Researcher: A tryptophan stands out near the C-terminus of our target, a DUF7674 domain-containing protein.

The target sequence is: MNYDQFLNKIKGISLISLSIDKFISEWGDDLPVMLFGEIGKTIVNNLSNFSINECNDIFAYIEEGMLSGEELLKNCIATGLLESMYNSSQKENNWLNINNMLDPLSRQYVDEWINIGE

The starting minibinder, 86 residues long, is: SREKERIRLLRELQLLFSDFTDAAIAADDAETMKVAGLASETLTEMQNIVREAVPDLDPEEQAELYGRVAVYADEQKKILEKLAAR

Modelled complex:
């Protein structure tokens, strides 16, 4: 899976597509890590507004990108999306829900990220 | 060397943090304040990770983390340039 393929898949979810289009309109398309940070924030802030199928798709796409993504995509998911999800979930007080939805590779990255400062 | 790279990244992150803090204070519009605030939170966490946690990683893990932090720092520089051009 490459960067463009991931974006095309996740833009199938309307709330995420709106967030991506707004970010690119405001800042351009040359900030991929920050764009993925905005995606992570959107997921956390709207978690209760996604359908069950949308949630399953979101977290499955994230895990597929971590498992088989090219280097650019893996970096954007890890440093941009997953770290942003952790930070936003502290503010939304829904980290337990987010952590329970993460698949193995994504959860391992976030667990390692949380414990770096330990 | 890895220690020189760590010190260089910490200096770069500190300068970016200072620039975004100044932009947030000077901004009269909510959009600029929002962007600067979000960047400052992430930069603070990157500084803490580079400063405090990296010594506990093996050399390969350190190199990967420094590479990811450097890409993020380059993106922060681009956002500052875009703000200045507005």
């Amino acid at each position: 899976m490459n960067y463009d393929q991931f974006l095309n898949k996740i833009k199938g979810i309307s709330l995420i597509s709106l967030s991506i289009d707004k970010f690119i309109s405001e800042w351009g398309d040359d900030l991929p890590v920050m764009l993925f940070g905005e995606i992570g924030k959107t997921i956390v802030n709207n978690l209760s507004n996604f359908s069950i199928n949308e949630c399953n798709d979101i977290f499955a796409y994230i895990e597929e990108g971590m498992l088989s993504g090219e280097e650019l995509l893996k970096n954007c998911i890890a440093t941009g999306l997953l770290e942003s999800m952790y930070n936003s979930s502290q503010k939304e007080n829904n980290w337990l829900n987010i952590n329970n939805m993460l698949d193995p590779l994504s959860r391992q990255y976030v667990d390692e990220w949380i414990n770096i400062g330990e | 060397s890895r220690e020189k790279e760590r010190i260089r990244l910490l200096r770069e992150l500190q300068l970016l943090f200072s620039d975004f803090t100044d932009a947030a204070i000077a901004a009269d519009d909510a959009e600029t304040m929002k962007v600067a605030g979000l960047a400052s939170e992430t930069l603070t966490e990157m500084q803490n990770i580079v400063r405090e946690a990296v010594p506990d990683l093996d050399p390969e893990e350190q190199a990967e983390l420094y590479g990811r932090v450097a890409v993020y720092a380059d993106e922060q520089k681009k956002i500052l340039e875009k703000l200045a051009a507005r």

Modeller: Every structure and binding outcome here rests on computed models of the interface, and none is measured. The starting design has no reliable placement on the target, so its contacts are unknown.

Researcher: How's binding affected by aspartate in place of Glu41, in the binder's second helix?

Modeller: It isn't, really, in the prediction. Shortening this acidic side chain leaves the placement unsettled, and the start remains the working design.

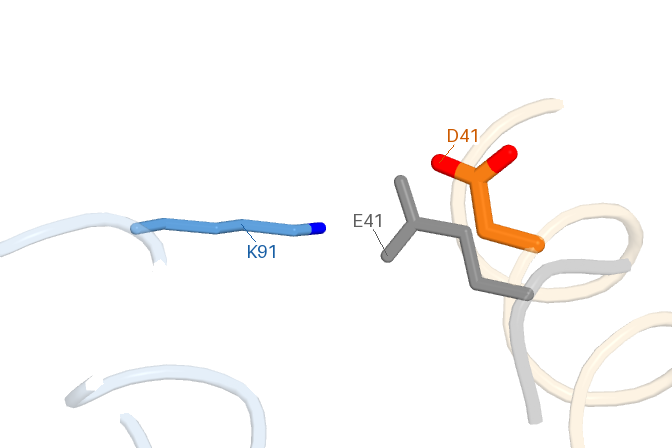
Aspartate in place of binder Glu41, with the old side chain gray, the new one orange and target residues, here Lys91, blue. The close-ups each come from a single predicted structure, whose polar contacts are dashed; the text follows the consensus of the predictions, so the two can differ.

Researcher: In what direction, if any, would tryptophan in place of Glu75 and tyrosine in place of Ile79, in the binder's third helix, move binding?

Modeller: Predicted binding stays about put. The aromatic pair brings no dependable pose and isn't kept.

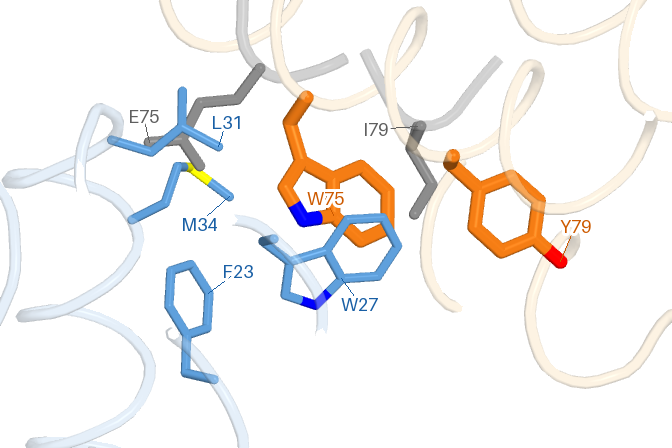
Tryptophan and tyrosine in place of binder Glu75 and Ile79, with target Phe23, Trp27, Leu31 and Met34, old binder overlaid.

Researcher: Tell me what lysine in place of Leu83, in that same helix, does to affinity.

Modeller: It lowers predicted affinity. A hydrophobic side chain becomes charged, but with neither design reliably placed, the cause is unclear.

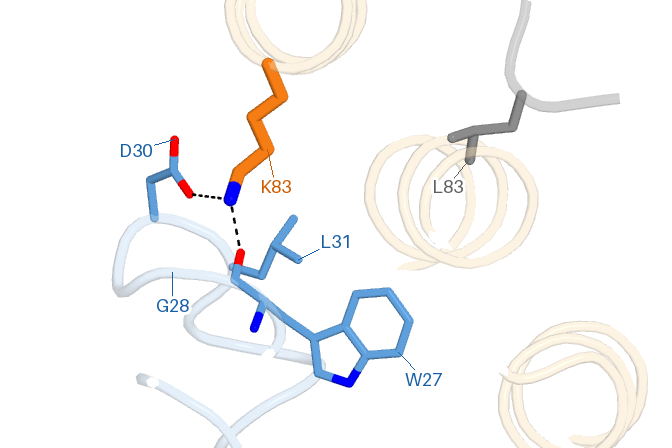
Lysine in place of binder Leu83, with target Trp27, Gly28, Asp30 and Leu31, old binder overlaid.

Researcher: I only have budget for improvements. Does methionine in place of Val35, with tyrosine in place of Lys82, in the binder's second and third helices, qualify?

Modeller: It doesn't; modelled binding goes down. The pose stays uncertain, and neither substitution can be singled out.

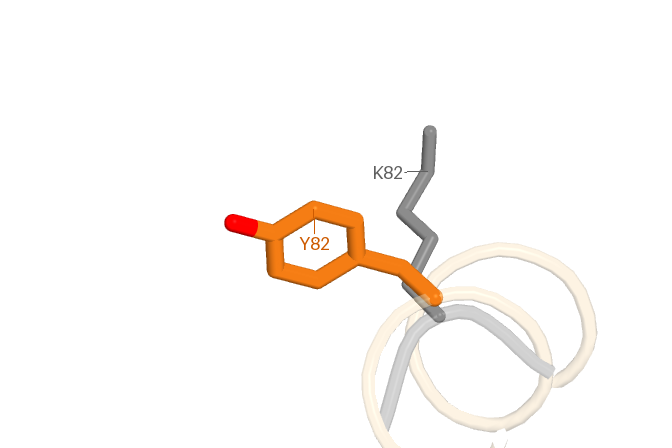
Tyrosine in place of binder Lys82, old binder overlaid.

Researcher: How do glutamate in place of Ser18 and valine in place of Thr21, in the binder's first helix, alter recognition?

Modeller: Predicted recognition improves greatly, and this candidate becomes the working design. It takes a definite pose, with Glu18 hydrogen-bonding to target Asn87 and Val21 against target Met34. Glutamate probably supplies reach that serine lacks, while valine trades a hydroxyl for a methyl suited to methionine. They arrive together, so the credit can't be divided.

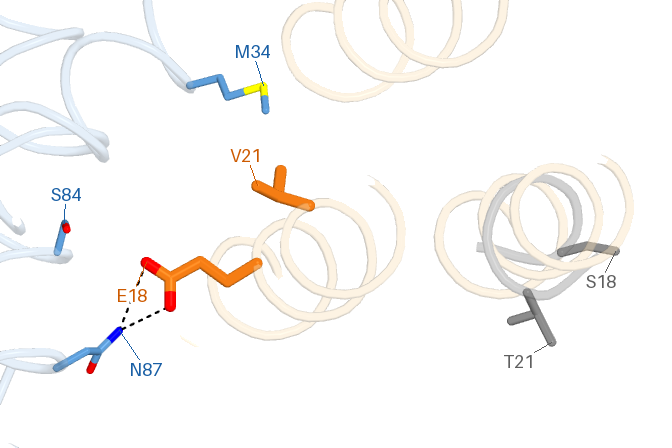
Glutamate and valine in place of binder Ser18 and Thr21, with target Met34, Ser84 and Asn87, old binder overlaid.

Researcher: How's binding affected by asparagine in place of Asp29, in the binder's second helix, which has no lasting contact with the target?

Modeller: Very positively, the prediction says, and it carries forward. Asn29 makes no lasting contact either. Elsewhere, binder Leu10 meets target Trp113, while binder Lys4 leaves target Ile116 and binder Arg11 loses its hydrogen bond to Trp113's backbone. Removing a negative charge may suit this acidic target, but the contacts don't explain the gain.

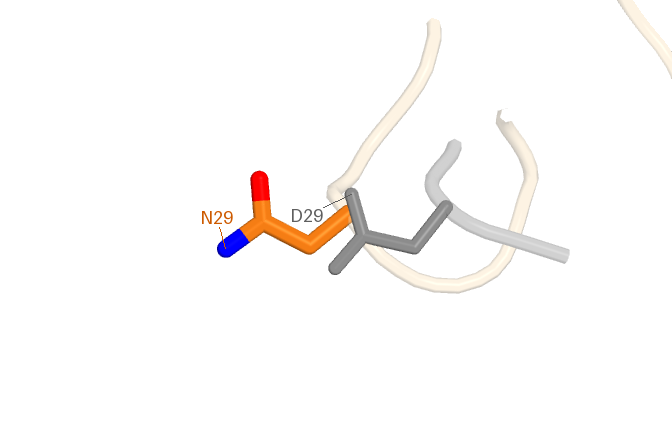
Asparagine in place of binder Asp29.

Researcher: In the binder's first helix, Ile7 rests against target Trp113 and Ile116, and Glu18 bonds to target Asn87. Which way would valine in place of Ile7 plus aspartate in place of Glu18 move binding?

Modeller: Sharply downward, as modelled. Val7 keeps only Ile116, and Asp18 just grazes Asn87. Binder Leu10, Gln14 and Arg68 lose their respective links to target Trp113, Asn87 and Glu83, though new packing appears elsewhere. Both side chains lose a carbon, so reduced reach is plausible.

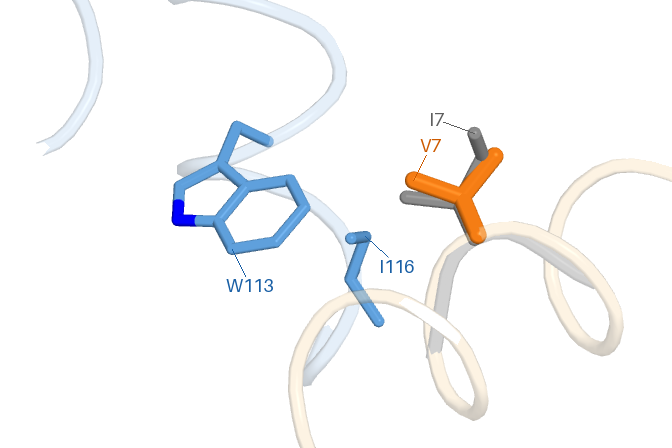
Valine in place of binder Ile7, with target Trp113 and Ile116, old binder overlaid.

Researcher: Tell me what valine in place of Ile7 does to affinity alone, starting from those same contacts.

Modeller: It lowers computed affinity greatly, even without the aspartate. Binder positions 7 and 10 both lose target Trp113, and Gln14 loses its bond to target Asn87, although Arg11 regains its backbone bond. In this design, isoleucine's extra carbon seems to help seat the helix.

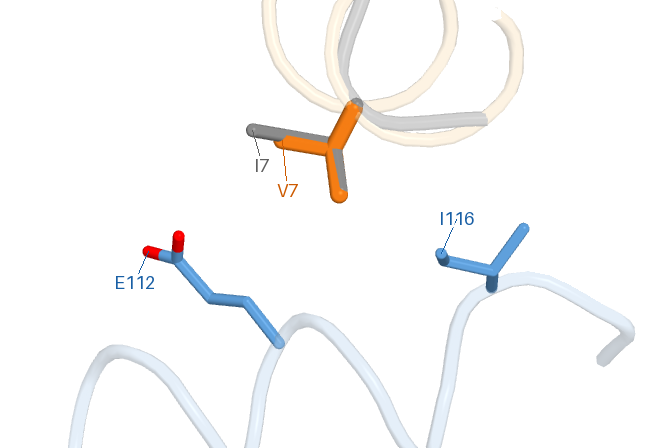
Valine in place of binder Ile7, with target Glu112 and Ile116, old binder overlaid.

Researcher: Along that helix, binder Arg11 lies against target Trp113 and Ile116, and Gln14 bonds to target Asn87. Does isoleucine in place of Arg11, with methionine in place of Gln14, qualify for my budget?

Modeller: It doesn't; predicted binding falls steeply, and the binder no longer has a reliable placement. Two hydrophobic replacements may remove polar groups that orient the helix, but their effects aren't separated.

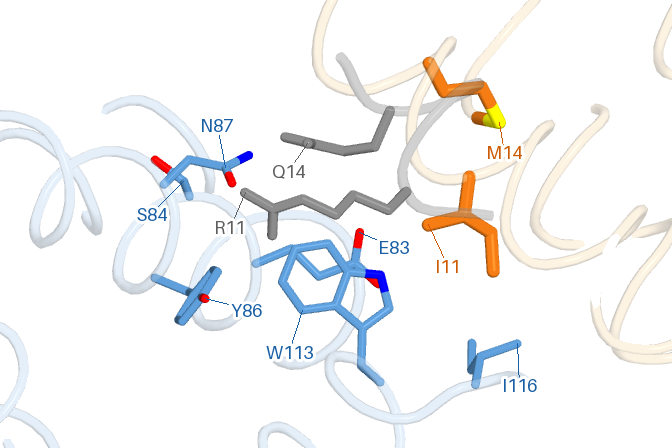
Isoleucine and methionine in place of binder Arg11 and Gln14, with target Glu83, Asn87, Trp113 and Ile116.

Researcher: How does tryptophan in place of Phe17, a first-helix binder residue that only brushes target Val33, alter recognition?

Modeller: Modelled recognition improves, and Trp17 joins the working design. It presses against target Val33 and Met34, while binder Arg8 picks up target Ile116. The larger ring system likely covers hydrophobic surface that phenylalanine can hardly reach.

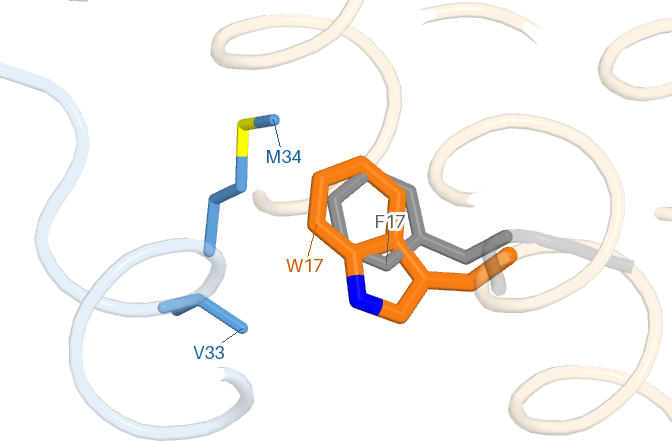
Tryptophan in place of binder Phe17, with target Val33 and Met34.

Researcher: How's binding affected by alanine in place of neighbouring Leu16, which has no consistent contact with the target?

Modeller: Negatively, by prediction. Ala16 has none either, and binder Arg11 slips off target Ile116. Leucine may support the binder's own fold, but the contacts don't establish that.

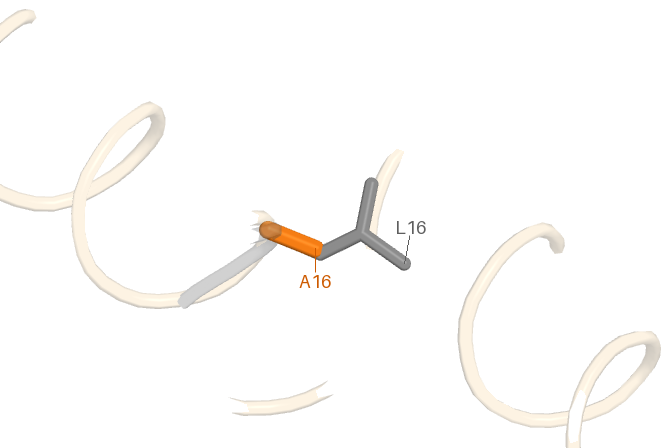
Alanine in place of binder Leu16.

Researcher: Arg68, in the binder's third helix, touches target Thr79 and forms a salt bridge with target Glu83. In what direction would glutamine in place of Arg68 move binding?

Modeller: Far downward, in the model. Gln68 hydrogen-bonds to target Asn75 instead, and binder Leu10 loses target Trp113. A shorter, neutral amide apparently can't make up for the charge pair.

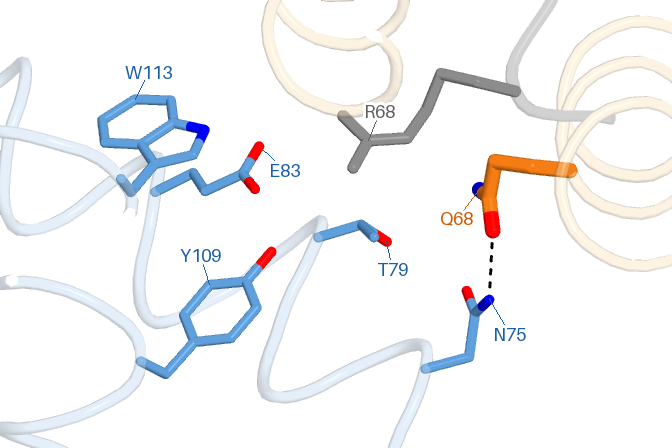
Glutamine in place of binder Arg68, with target Asn75, Thr79, Glu83 and Trp113.

Researcher: Binder Gln14 now lies against target Glu83 and Trp113 and bonds to Asn87. Tell me what asparagine in place of Gln14 does to affinity.

Modeller: It leaves expected affinity about unchanged, and isn't adopted. Asn14 hydrogen-bonds to both Glu83 and Asn87 and still touches Trp113, while binder Arg11 loses target Ile116. Keeping the amide probably preserves this position's role.

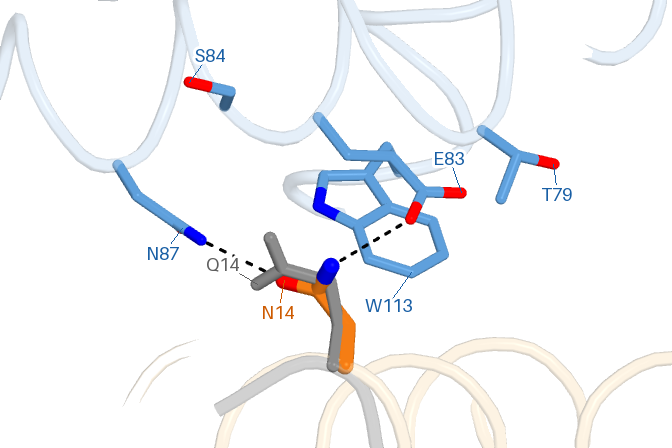
Asparagine in place of binder Gln14, with target Glu83, Asn87 and Trp113.

Researcher: Binder Glu75, in the third helix, sits against target Leu31 and Val33 and hydrogen-bonds to the backbone of Val33 and Met34. Does leucine in place of Glu75 earn a share of my budget?

Modeller: It doesn't; computed binding drops a long way. Leucine keeps the packing but loses the hydrogen bonds, and binder Trp17 comes off target Val33. Although this patch looks oily, its backbone NH groups likely need an acceptor.

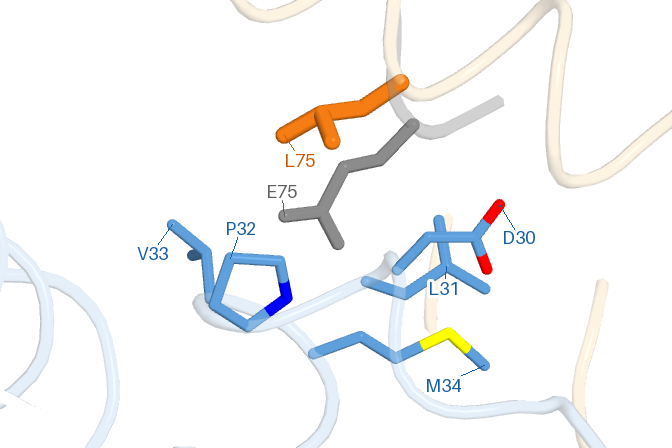
Leucine in place of binder Glu75, with target Leu31, Val33 and Met34.

Researcher: How does methionine in place of binder Val21, which contacts target Met34 from the first helix, alter recognition?

Modeller: Predicted recognition worsens. Met21 still meets Met34, binder Arg68 gains a hydrogen bond to target Thr79, and Arg11 leaves target Ile116. Compact valine may fit better than a long, flexible chain, though the contacts give no clear cause.

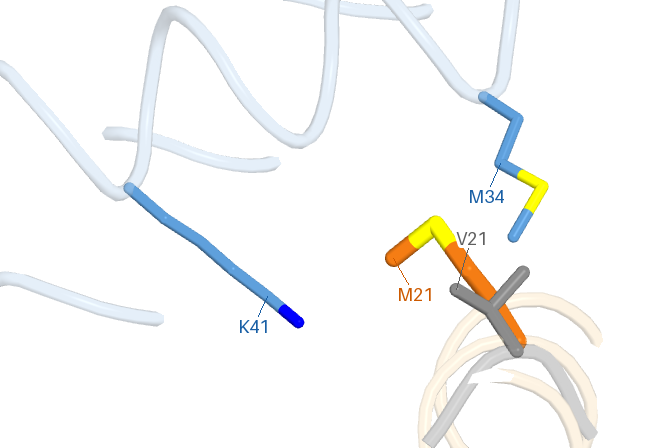
Methionine in place of binder Val21, with target Met34 and Lys41.

Researcher: In the current working design, Ile7 touches target Glu112, Trp113 and Ile116. Which way, if any, would valine in place of Ile7 move binding?

Modeller: Neither way; predicted binding roughly holds, and isoleucine stays. Val7 retains Trp113 and Ile116, and binder Lys4 gains Ile116 as Arg11 loses it. Only Trp17 distinguishes this candidate from the earlier one with valine alone, so its packing may steady the helix enough to tolerate the smaller residue.

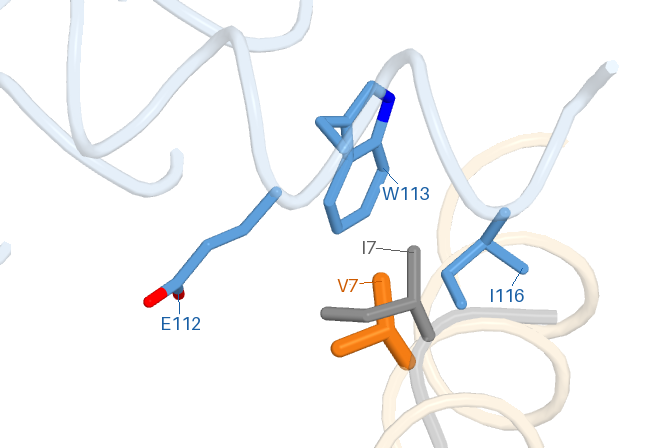
Valine in place of binder Ile7, with target Glu112, Trp113 and Ile116.

Researcher: Thr42, in the binder's second helix, has no regular partner on the target. Tell me what arginine in place of Thr42 does to affinity.

Modeller: It leaves modelled affinity much the same, and isn't kept. Arginine finds no partner either, which suggests that simply making the binder more positive isn't enough.

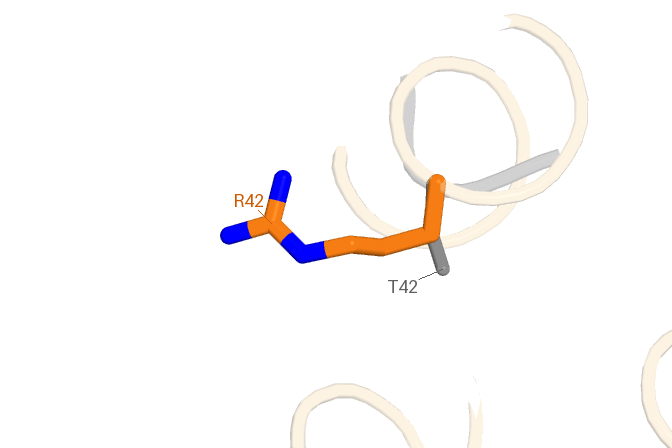
Arginine in place of binder Thr42.

Researcher: Binder Ile7 contacts target Glu112, Trp113 and Ile116, and Gln14 contacts target Glu83, Asn87 and Trp113. Does valine in place of Ile7, with asparagine in place of Gln14, qualify as an improvement?

Modeller: It doesn't; predicted binding is about flat. Val7 holds Trp113 and Ile116, while Asn14 bonds to Glu83 and Asn87 and touches Trp113. Binder Lys4 gains Ile116 as Arg8 loses it. The main contacts survive, which probably explains the tolerance, and the working design stands.

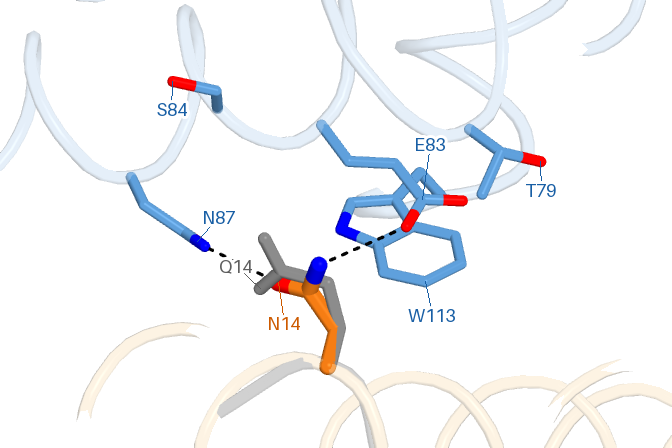
Asparagine in place of binder Gln14, with target Glu83, Asn87 and Trp113.

Researcher: Which design comes out best overall?

Modeller: The one carrying Trp17, Glu18, Val21 and Asn29, which has a confidently modelled interface and is predicted to bind far better than the start.

Its sequence is: SREKERIRLLRELQLLWEDFVDAAIAADNAETMKVAGLASETLTEMQNIVREAVPDLDPEEQAELYGRVAVYADEQKKILEKLAAR

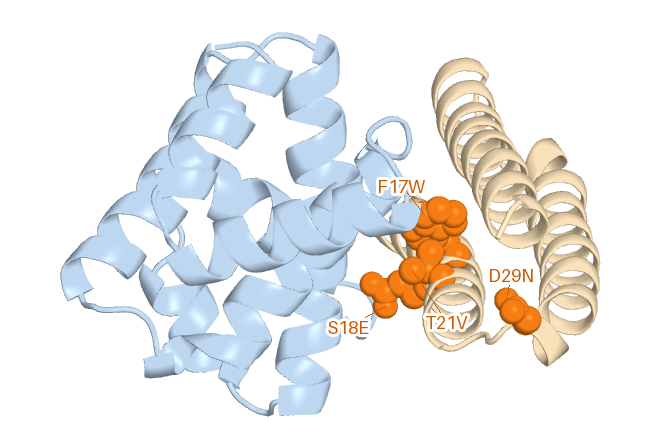
The final complex, with the target pale blue, the binder pale orange and side chains that differ from the start as orange spheres.

Researcher: What does this target want from a binder?

Modeller: The predictions favor covering two hydrophobic patches, with polar anchors alongside. From the binder's first helix, Ile7, Leu10 and Arg11 gather around target Trp113, while a large aromatic at 17, compact valine at 21 and Ile25 cover the region of target Met34. Between them, an amide at 14 and glutamate at 18 hydrogen-bond to target Asn87.

On the third helix, they favor arginine at 68 for target Glu83 and an acceptor like glutamate at 75 for the backbone of target Val33 and Met34. Binder Lys78, Ile79, Lys82 and Leu83 extend the interface around target Trp27 and Leu31.

They argue against removing those third-helix anchors, making positions 11 and 14 both hydrophobic, lengthening 21 or trimming Leu16. Isoleucine is the safer choice at 7, where valine is tolerated only alongside Trp17. They also favor Asn29, a reminder that a residue can matter without steadily touching the target.